The binder covered a patch near the C-terminal end of the target, GTP cyclohydrolase I from Pseudomonadota. The patch consisted of a helix, the loop that follows it and the neighboring strands, with a mix of charged, polar and nonpolar side chains. All structures and outcomes here were predicted by computation, and none was checked by experiment.

Target sequence, possibly one domain of the protein: MIVLRDIAFISHCEHHILPVVGKAHVAYLPAKRVVGISKLARVVESFAKRLQIQERMTAQIANAIENALQPRGIAVVIEAEHQCMTTRGVMKPGVSMVTSRMLGAFRDDAKTRLEFESIIGKRPATRI

Starting binder, a nanobody of 124 residues: QVQLVESGGGLVQTGDSLRLSCAASGRTYDINIMGWFRQAPGKERELVAAIGRYIGTPYYADFAKGRFTISRDNAKNMLYLRMSSLKPEDTAVYYCAAPLPGRGVGKPEDYEYWGQGTQVTVSS

Modelled complex:
Amino acid sequence: MIVLRDIAFISHCEHHILPVVGKAHVAYLPAKRVVGISKLARVVESFAKRLQIQERMTAQIANAIENALQPRGIAVVIEAEHQCMTTRGVMKPGVSMVTSRMLGAFRDDAKTRLEFESIIGKRPATRI
Amino acid sequence: QVQLVESGGGLVQTGDSLRLSCAASGRTYDINIMGWFRQAPGKERELVAAIGRYIGTPYYADFAKGRFTISRDNAKNMLYLRMSSLKPEDTAVYYCAAPLPGRGVGKPEDYEYWGQGTQVTVSS
């Protein structure tokens, strides 16, 4: 599998026009086509640079990659903090919203999904 | 550092149910995968089930499918294993574990953090 993780983005909530700050993790299992890693990052950035709903952004990225590459499988995970949620409920610092979209082999095979999650959860012992 | 502490083991009879718990503490927000392993006397540790933080669909070993349910409460840093229809061959020490990032998830060697284990004994 090809994984580009920790793609930082800033977007804005469609409902309140407040910042949404997060990271995207994108993986695919290539069939006949591959792309340079910069194009994957640009796909994430293009959907982030608009008013967004996090669940929709996650799906849009997955669908764009599916249409472009027709891979054997796609995984997209977004973890982001929403400033607009502080006006609607209990304020809890460090709370993030996680959304995911799994297609093909990532949808059908639990082992493939867990391997992807293991890769994107990298935590070096010396990281501060 | 991550610390894992299991509880809920004990002696039960064939056909009974038992729920194991694992409390995680320390730098737990970076732990994406958690799993349960078991080790019967004279055997190697084997994976029972594993579950991710982001994707809620768990993985089960073949012997656990249909009888065991792994679940996770990320807010409380708790991992659970509900075992039903227990058999004498399920008798083992059960371990909560978490892997190093970027490793596989199926083998004990992939896991850095381990609890001390909890004994489950299933009588005939």

Numbering runs sequentially along each chain and follows no antibody scheme. Each round mutated the best design so far, called the reference, and only improvements were carried forward.

## Round 1: positions 27 and 101

The mutations were R to L at position 27 in CDR1 and P to K at position 101 in CDR3. The starting binder had no reliable placement on the target, so neither old residue had assignable contacts. The pair seemed inconsequential for predicted binding, and the placement stayed uncertain.

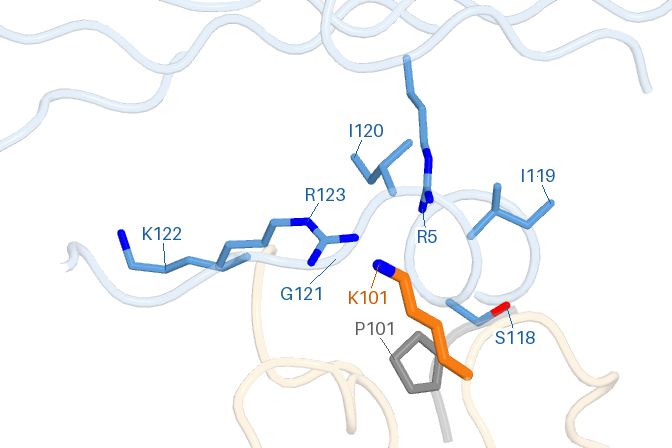
P to K at position 101, with the old side chain in gray, the new one in orange and target residues, including S118 to R123, in blue. Dashes in these pictures mark polar contacts in a single prediction; only those that persist from model to model count as bonds in the text.

## Round 2: position 33

The binder, still without defined contacts, was changed by I to V at position 33 in CDR1. What followed was enhanced predicted binding, and this became the reference. The binder now settled on the helix, with V33 against target L114, E117 and S118. Losing one methyl group may have allowed a closer approach.

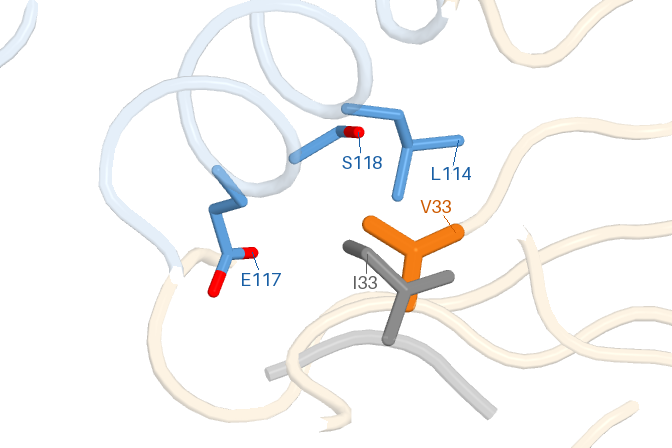
I to V at position 33, with target L114, E117 and S118.

## Round 3: positions 54 and 106

This round combined Y to L at position 54 in CDR2 with G to T at position 106 in CDR3. Y54 lay against target V98 and hydrogen-bonded through its backbone to target E117, while G106 had no lasting contact. The change seemed to help predicted binding, and both mutations were kept.

L54 preserved those contacts and added target V77, and T106 met target K111. The binder's G56 backbone replaced that of R53 as a partner for target E117. Leucine may suit the two strand valines, but its contribution was not isolated.

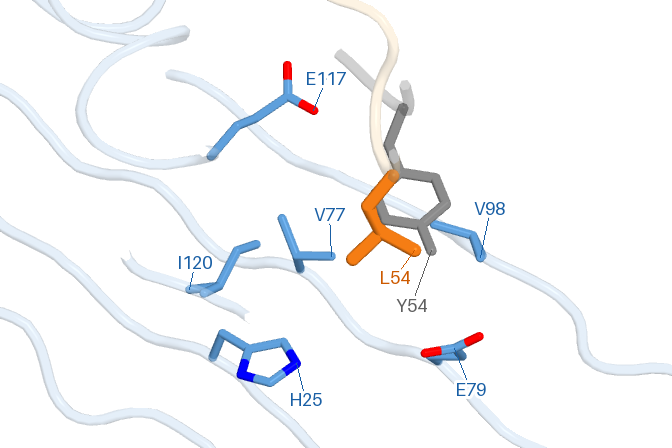
Y to L at position 54, with target V77, V98 and E117.

## Round 4: positions 54 and 103

Next came L to N at position 54 and R to A at position 103 in CDR3. L54 covered target V77 and V98, and R103 only grazed target S118. With both in place, predicted binding fell. N54 kept the backbone bond to target E117 but left both valines. A polar amide probably suited that nonpolar patch poorly, though A103 may also have contributed.

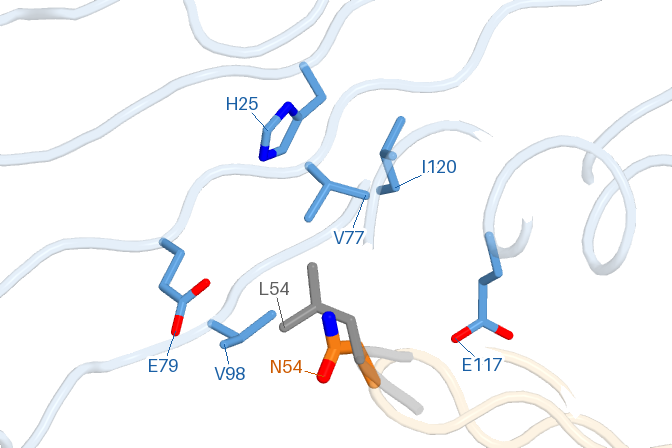
L to N at position 54, with target V77, V98 and E117.

## Round 5: positions 99 and 101

CDR3 received P to K at position 99 and P to N at position 101. P99 had no persistent contact, and P101 brushed target S118. In the reference, the pair seemed favorable to predicted binding and was carried forward.

K99 hydrogen-bonded to target S118, and N101 to the backbone of target G121. Nearby, R103 reached target I119 and the G104 backbone bonded to target E115. Replacing the prolines supplied hydrogen-bond donors and may have let the loop follow the helix end.

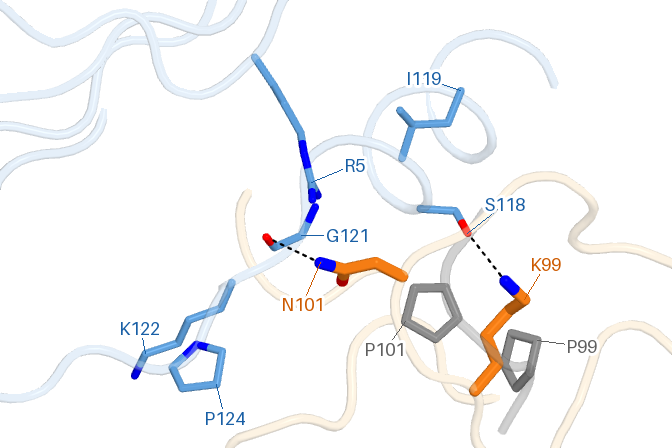
P to K at position 99 and P to N at position 101, with target S118, I119 and G121.

## Round 6: positions 29 and 53

The binder was changed by Y to D at position 29 and R to T at position 53. Y29 skimmed target K122, and R53 held its positive charge near that same lysine. No net effect on binding was predicted. T53 removed the like-charge pairing and made a backbone bond to target E117, while D29 remained peripheral. Contacts lost elsewhere may have offset the gains.

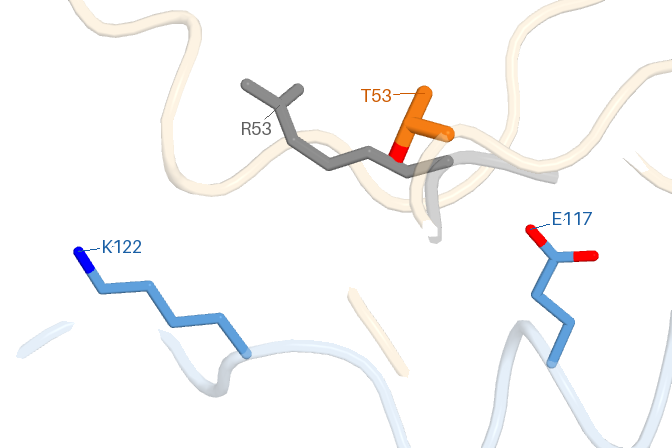
R to T at position 53, with target E117 and K122.

## Round 7: positions 103 and 105

The mutations were R to Y at position 103 and V to E at position 105. R103 rested on target I119, and V105 on target L114. The change seemed to hurt predicted binding. Y103 touched target E115 and I119, and E105 gained a hydrogen bond to target S118 but sat close to target E115. Repulsion between the glutamates plausibly outweighed the added contacts, although neither mutation was tried alone.

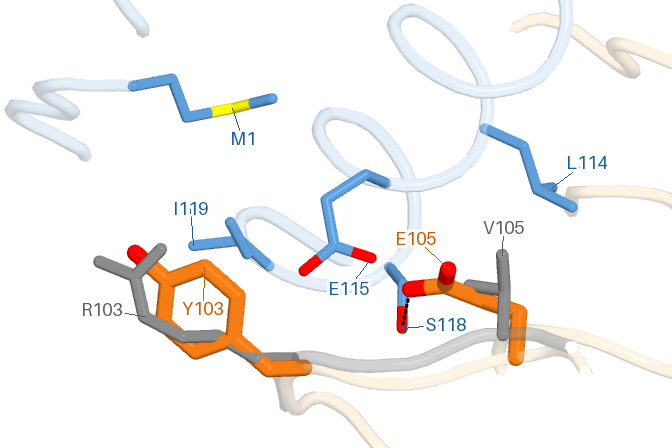
R to Y at position 103 and V to E at position 105, with target L114, E115, S118 and I119.

## Round 8: position 108

P to A at position 108 replaced a CDR3 residue with no stable target contact. With alanine in place, predicted binding stayed level. The L54 backbone regained a bond to target E117 lost in round 5, but A108 itself stayed off the interface, which probably explains the tolerance.

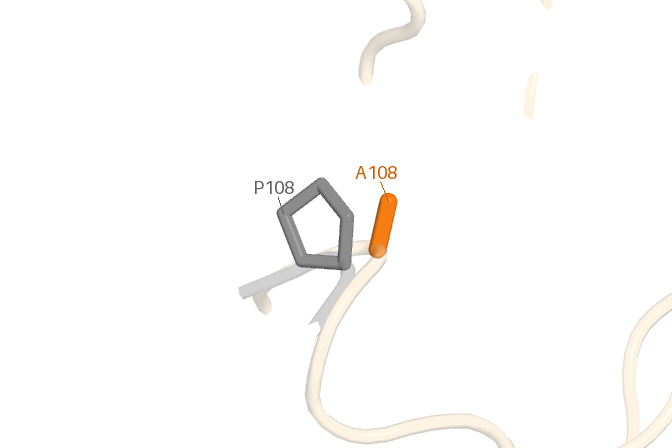
P to A at position 108, with no target residue near enough to draw.

## Round 9: positions 53 and 59

CDR2 received R to Q at position 53 and Y to D at position 59. R53 sat near target K122, and Y59 leaned on target A110 and K111. The pair seemed unfavorable to predicted binding. Q53 scarcely reached target E117, D59 kept both of the tyrosine's partners, and N101 lost its bond to target G121. A short, charged aspartate may have replaced the ring poorly, but the two effects were not separated.

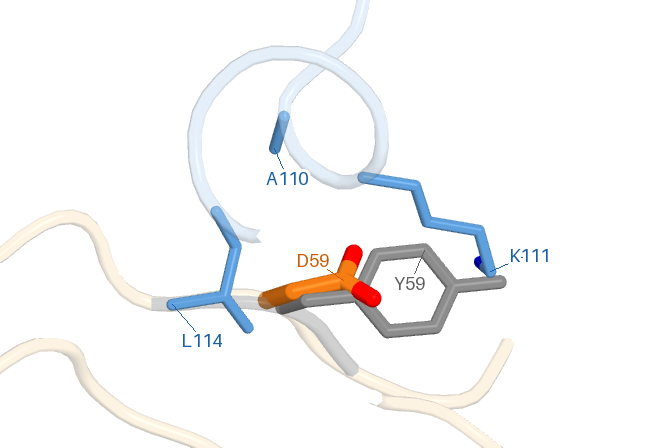
Y to D at position 59, with target A110, K111 and L114.

## Round 10: positions 57 and 103

The binder was changed by T to S at position 57 and R to K at position 103. T57 touched target A110 and R113 and bonded to target E117 through backbone and side chain, while R103 contacted target I119. The prediction showed no net effect on binding. Those packing contacts disappeared, but S57 kept both hydrogen bonds, suggesting that the hydroxyl mattered more than the methyl.

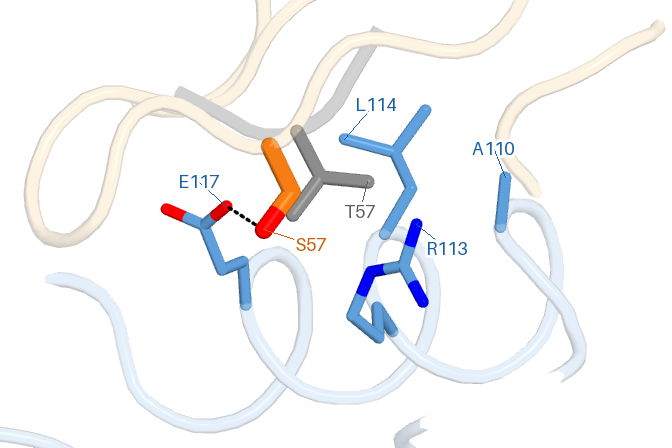
T to S at position 57, with target A110, R113 and E117.

## Round 11: position 59

Y to R at position 59 replaced the ring lying on target A110 and K111. The change seemed to hurt predicted binding badly. R59 contacted target K111 and L114, but brought its positive charge close to the lysine's, a likely source of repulsion.

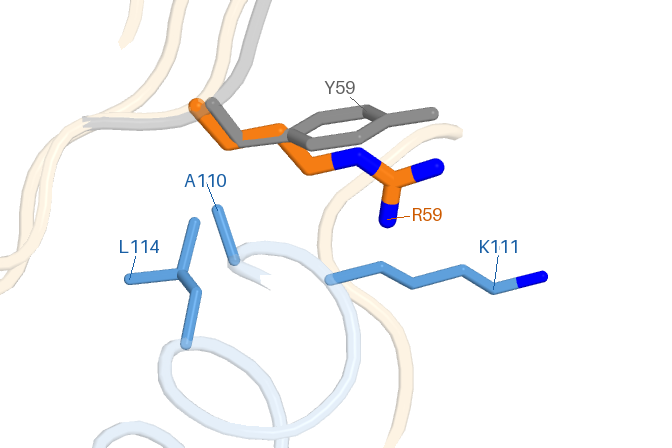
Y to R at position 59, with target A110, K111 and L114.

## Round 12: position 101

N to P at position 101 restored the starting residue where N101 had touched and hydrogen-bonded to target G121. With proline back, predicted binding stayed level, and the reference kept N101. P101 lay along target G121, K122 and R123 without that bond. The bond therefore seemed dispensable, pointing to K99 as the likelier source of the gain in round 5.

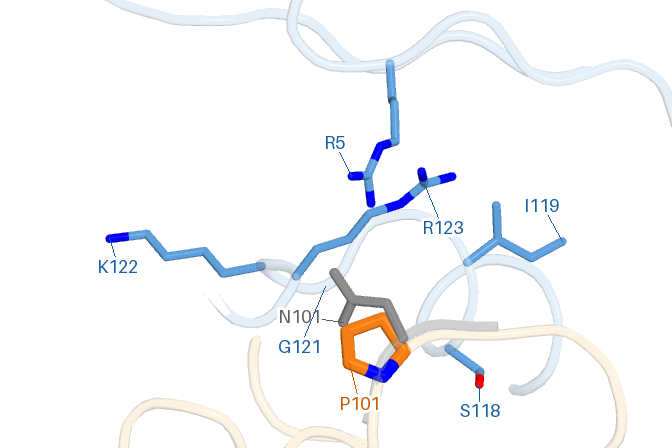
N to P at position 101, with target G121, K122 and R123.

## Round 13: positions 33 and 102

This round paired V to W at position 33 with G to R at position 102. V33 sat against target L114 and S118, and the G102 backbone hydrogen-bonded to the same serine. The pair seemed strongly unfavorable to predicted binding, and the binder could no longer be placed reliably. Either bulky side chain could have crowded the helix.

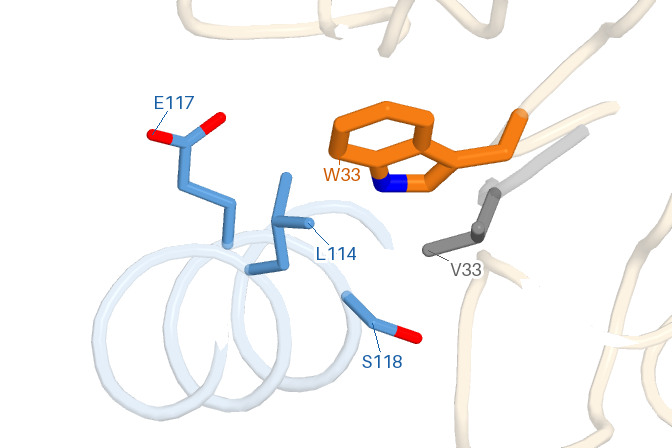
V to W at position 33, with target L114, E117 and S118.

## Round 14: positions 29 and 58

The binder was changed by Y to F at position 29 and P to T at position 58. Y29 only grazed target K122, as P58 did target A110. Enhanced predicted binding followed, and both mutations entered the reference.

The new side chains were just as peripheral, so their own contacts did not explain the gain. However, the backbones of R53 and L54 both bonded to target E117, perhaps because removing the proline let CDR2 adjust.

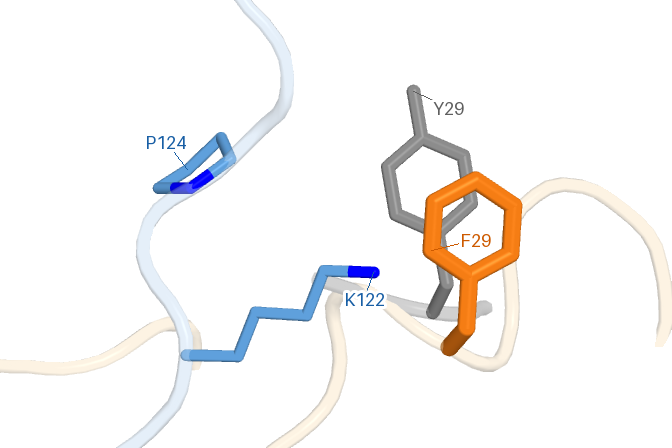
Y to F at position 29, with target K122 and P124.

## Round 15: position 52

G to V at position 52 added a branched side chain where CDR2 lightly touched target L114 and E117. The change seemed to hurt predicted binding severely, leaving no dependable placement. There was probably little room beside the helix, or the loop needed glycine's flexibility.

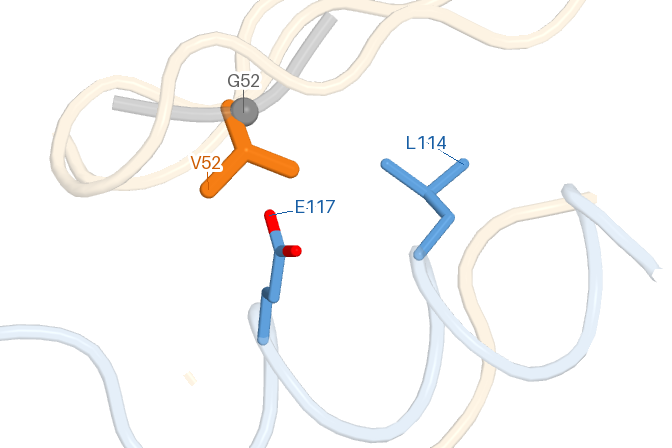
G to V at position 52, with target L114 and E117.

## Round 16: position 59

Y to L at position 59 again replaced the tyrosine on target A110 and K111. With leucine in place, predicted binding stayed level, and the reference kept Y59. L59 held both contacts and added target L114, suggesting that a large uncharged side chain sufficed without a ring.

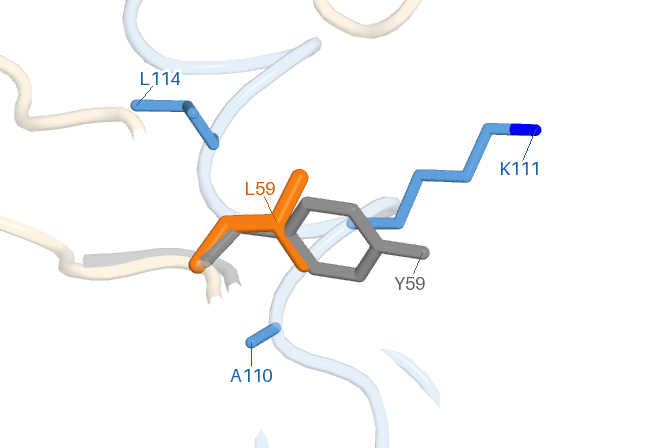
Y to L at position 59, with target A110, K111 and L114.

## Round 17: positions 52 and 59

The mutations were G to T at position 52 and Y to A at position 59. G52 skimmed target L114 and E117, and Y59 covered target A110 and K111. The pair seemed highly unfavorable to predicted binding.

T52 pressed on target L114 and hydrogen-bonded to target E117, but the R53 and L54 backbones lost their bonds to that glutamate. V33 left target L114, and A59 no longer reached target K111. Threonine may have displaced its neighbors while alanine gave up useful packing.

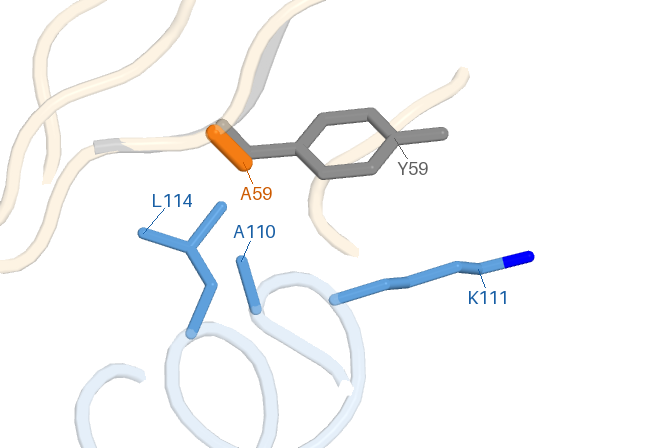
Y to A at position 59, with target A110, K111 and L114.

## Round 18: positions 52 and 59

The binder was changed by G to A at position 52, beside target L114 and E117, and Y to G at position 59, over target A110 and K111. A large impairment of predicted binding followed. A52 met target E117, R53 lost its bond there, and V33 again left target L114. G59 made only glancing contact. Even a methyl at position 52 may have been too much, though losing the tyrosine could also account for the drop.

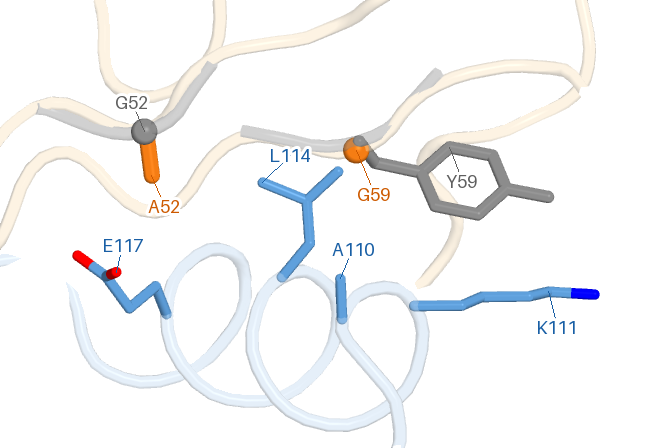
G to A at position 52 and Y to G at position 59, with target A110, K111, L114 and E117.

## The final design

The best design came from round 14. It carried F29, V33, L54, T58, K99, N101 and T106 and was predicted to bind far better than the start, with moderate confidence in the interface.

Final sequence: QVQLVESGGGLVQTGDSLRLSCAASGRTFDINVMGWFRQAPGKERELVAAIGRLIGTTYYADFAKGRFTISRDNAKNMLYLRMSSLKPEDTAVYYCAAKLNGRGVTKPEDYEYWGQGTQVTVSS

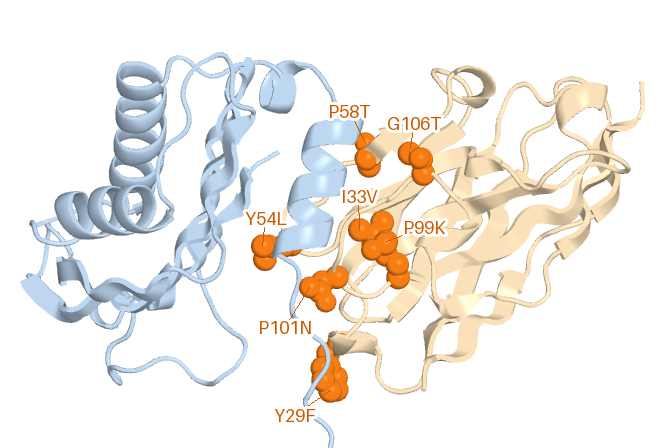
The final complex, with the target in pale blue, the binder in pale orange and the side chains that differ from the start as orange spheres.

## What the predictions favored

The modelled interface centered on two target helix residues. E117 took hydrogen bonds from the binder's backbone at positions 53 to 57 and from the hydroxyl at 57, where threonine or serine served. S118 bonded to the binder's K99 and G102 backbone.

Around these, the predictions favored a binder with glycine at 52, a compact valine at 33, and tyrosine or leucine at 59. Paired mutations gave less direct support for leucine at 54 facing the strands, lysine at 99, glycine at 102, valine at 105 and threonine at 106. Positions 101 and 108 tolerated the alternatives tried once the binder had settled.

The predictions argued against positive charge at binder position 59, near target K111, and against enlarging 52. Less certainly, they disfavored short residues at 59, a polar residue at 54, bulk at 33 or 102, and an acid at 105, near target E115. Extra contacts brought no predicted benefit when they came with like charges side by side or disrupted the backbone bonds to target E117.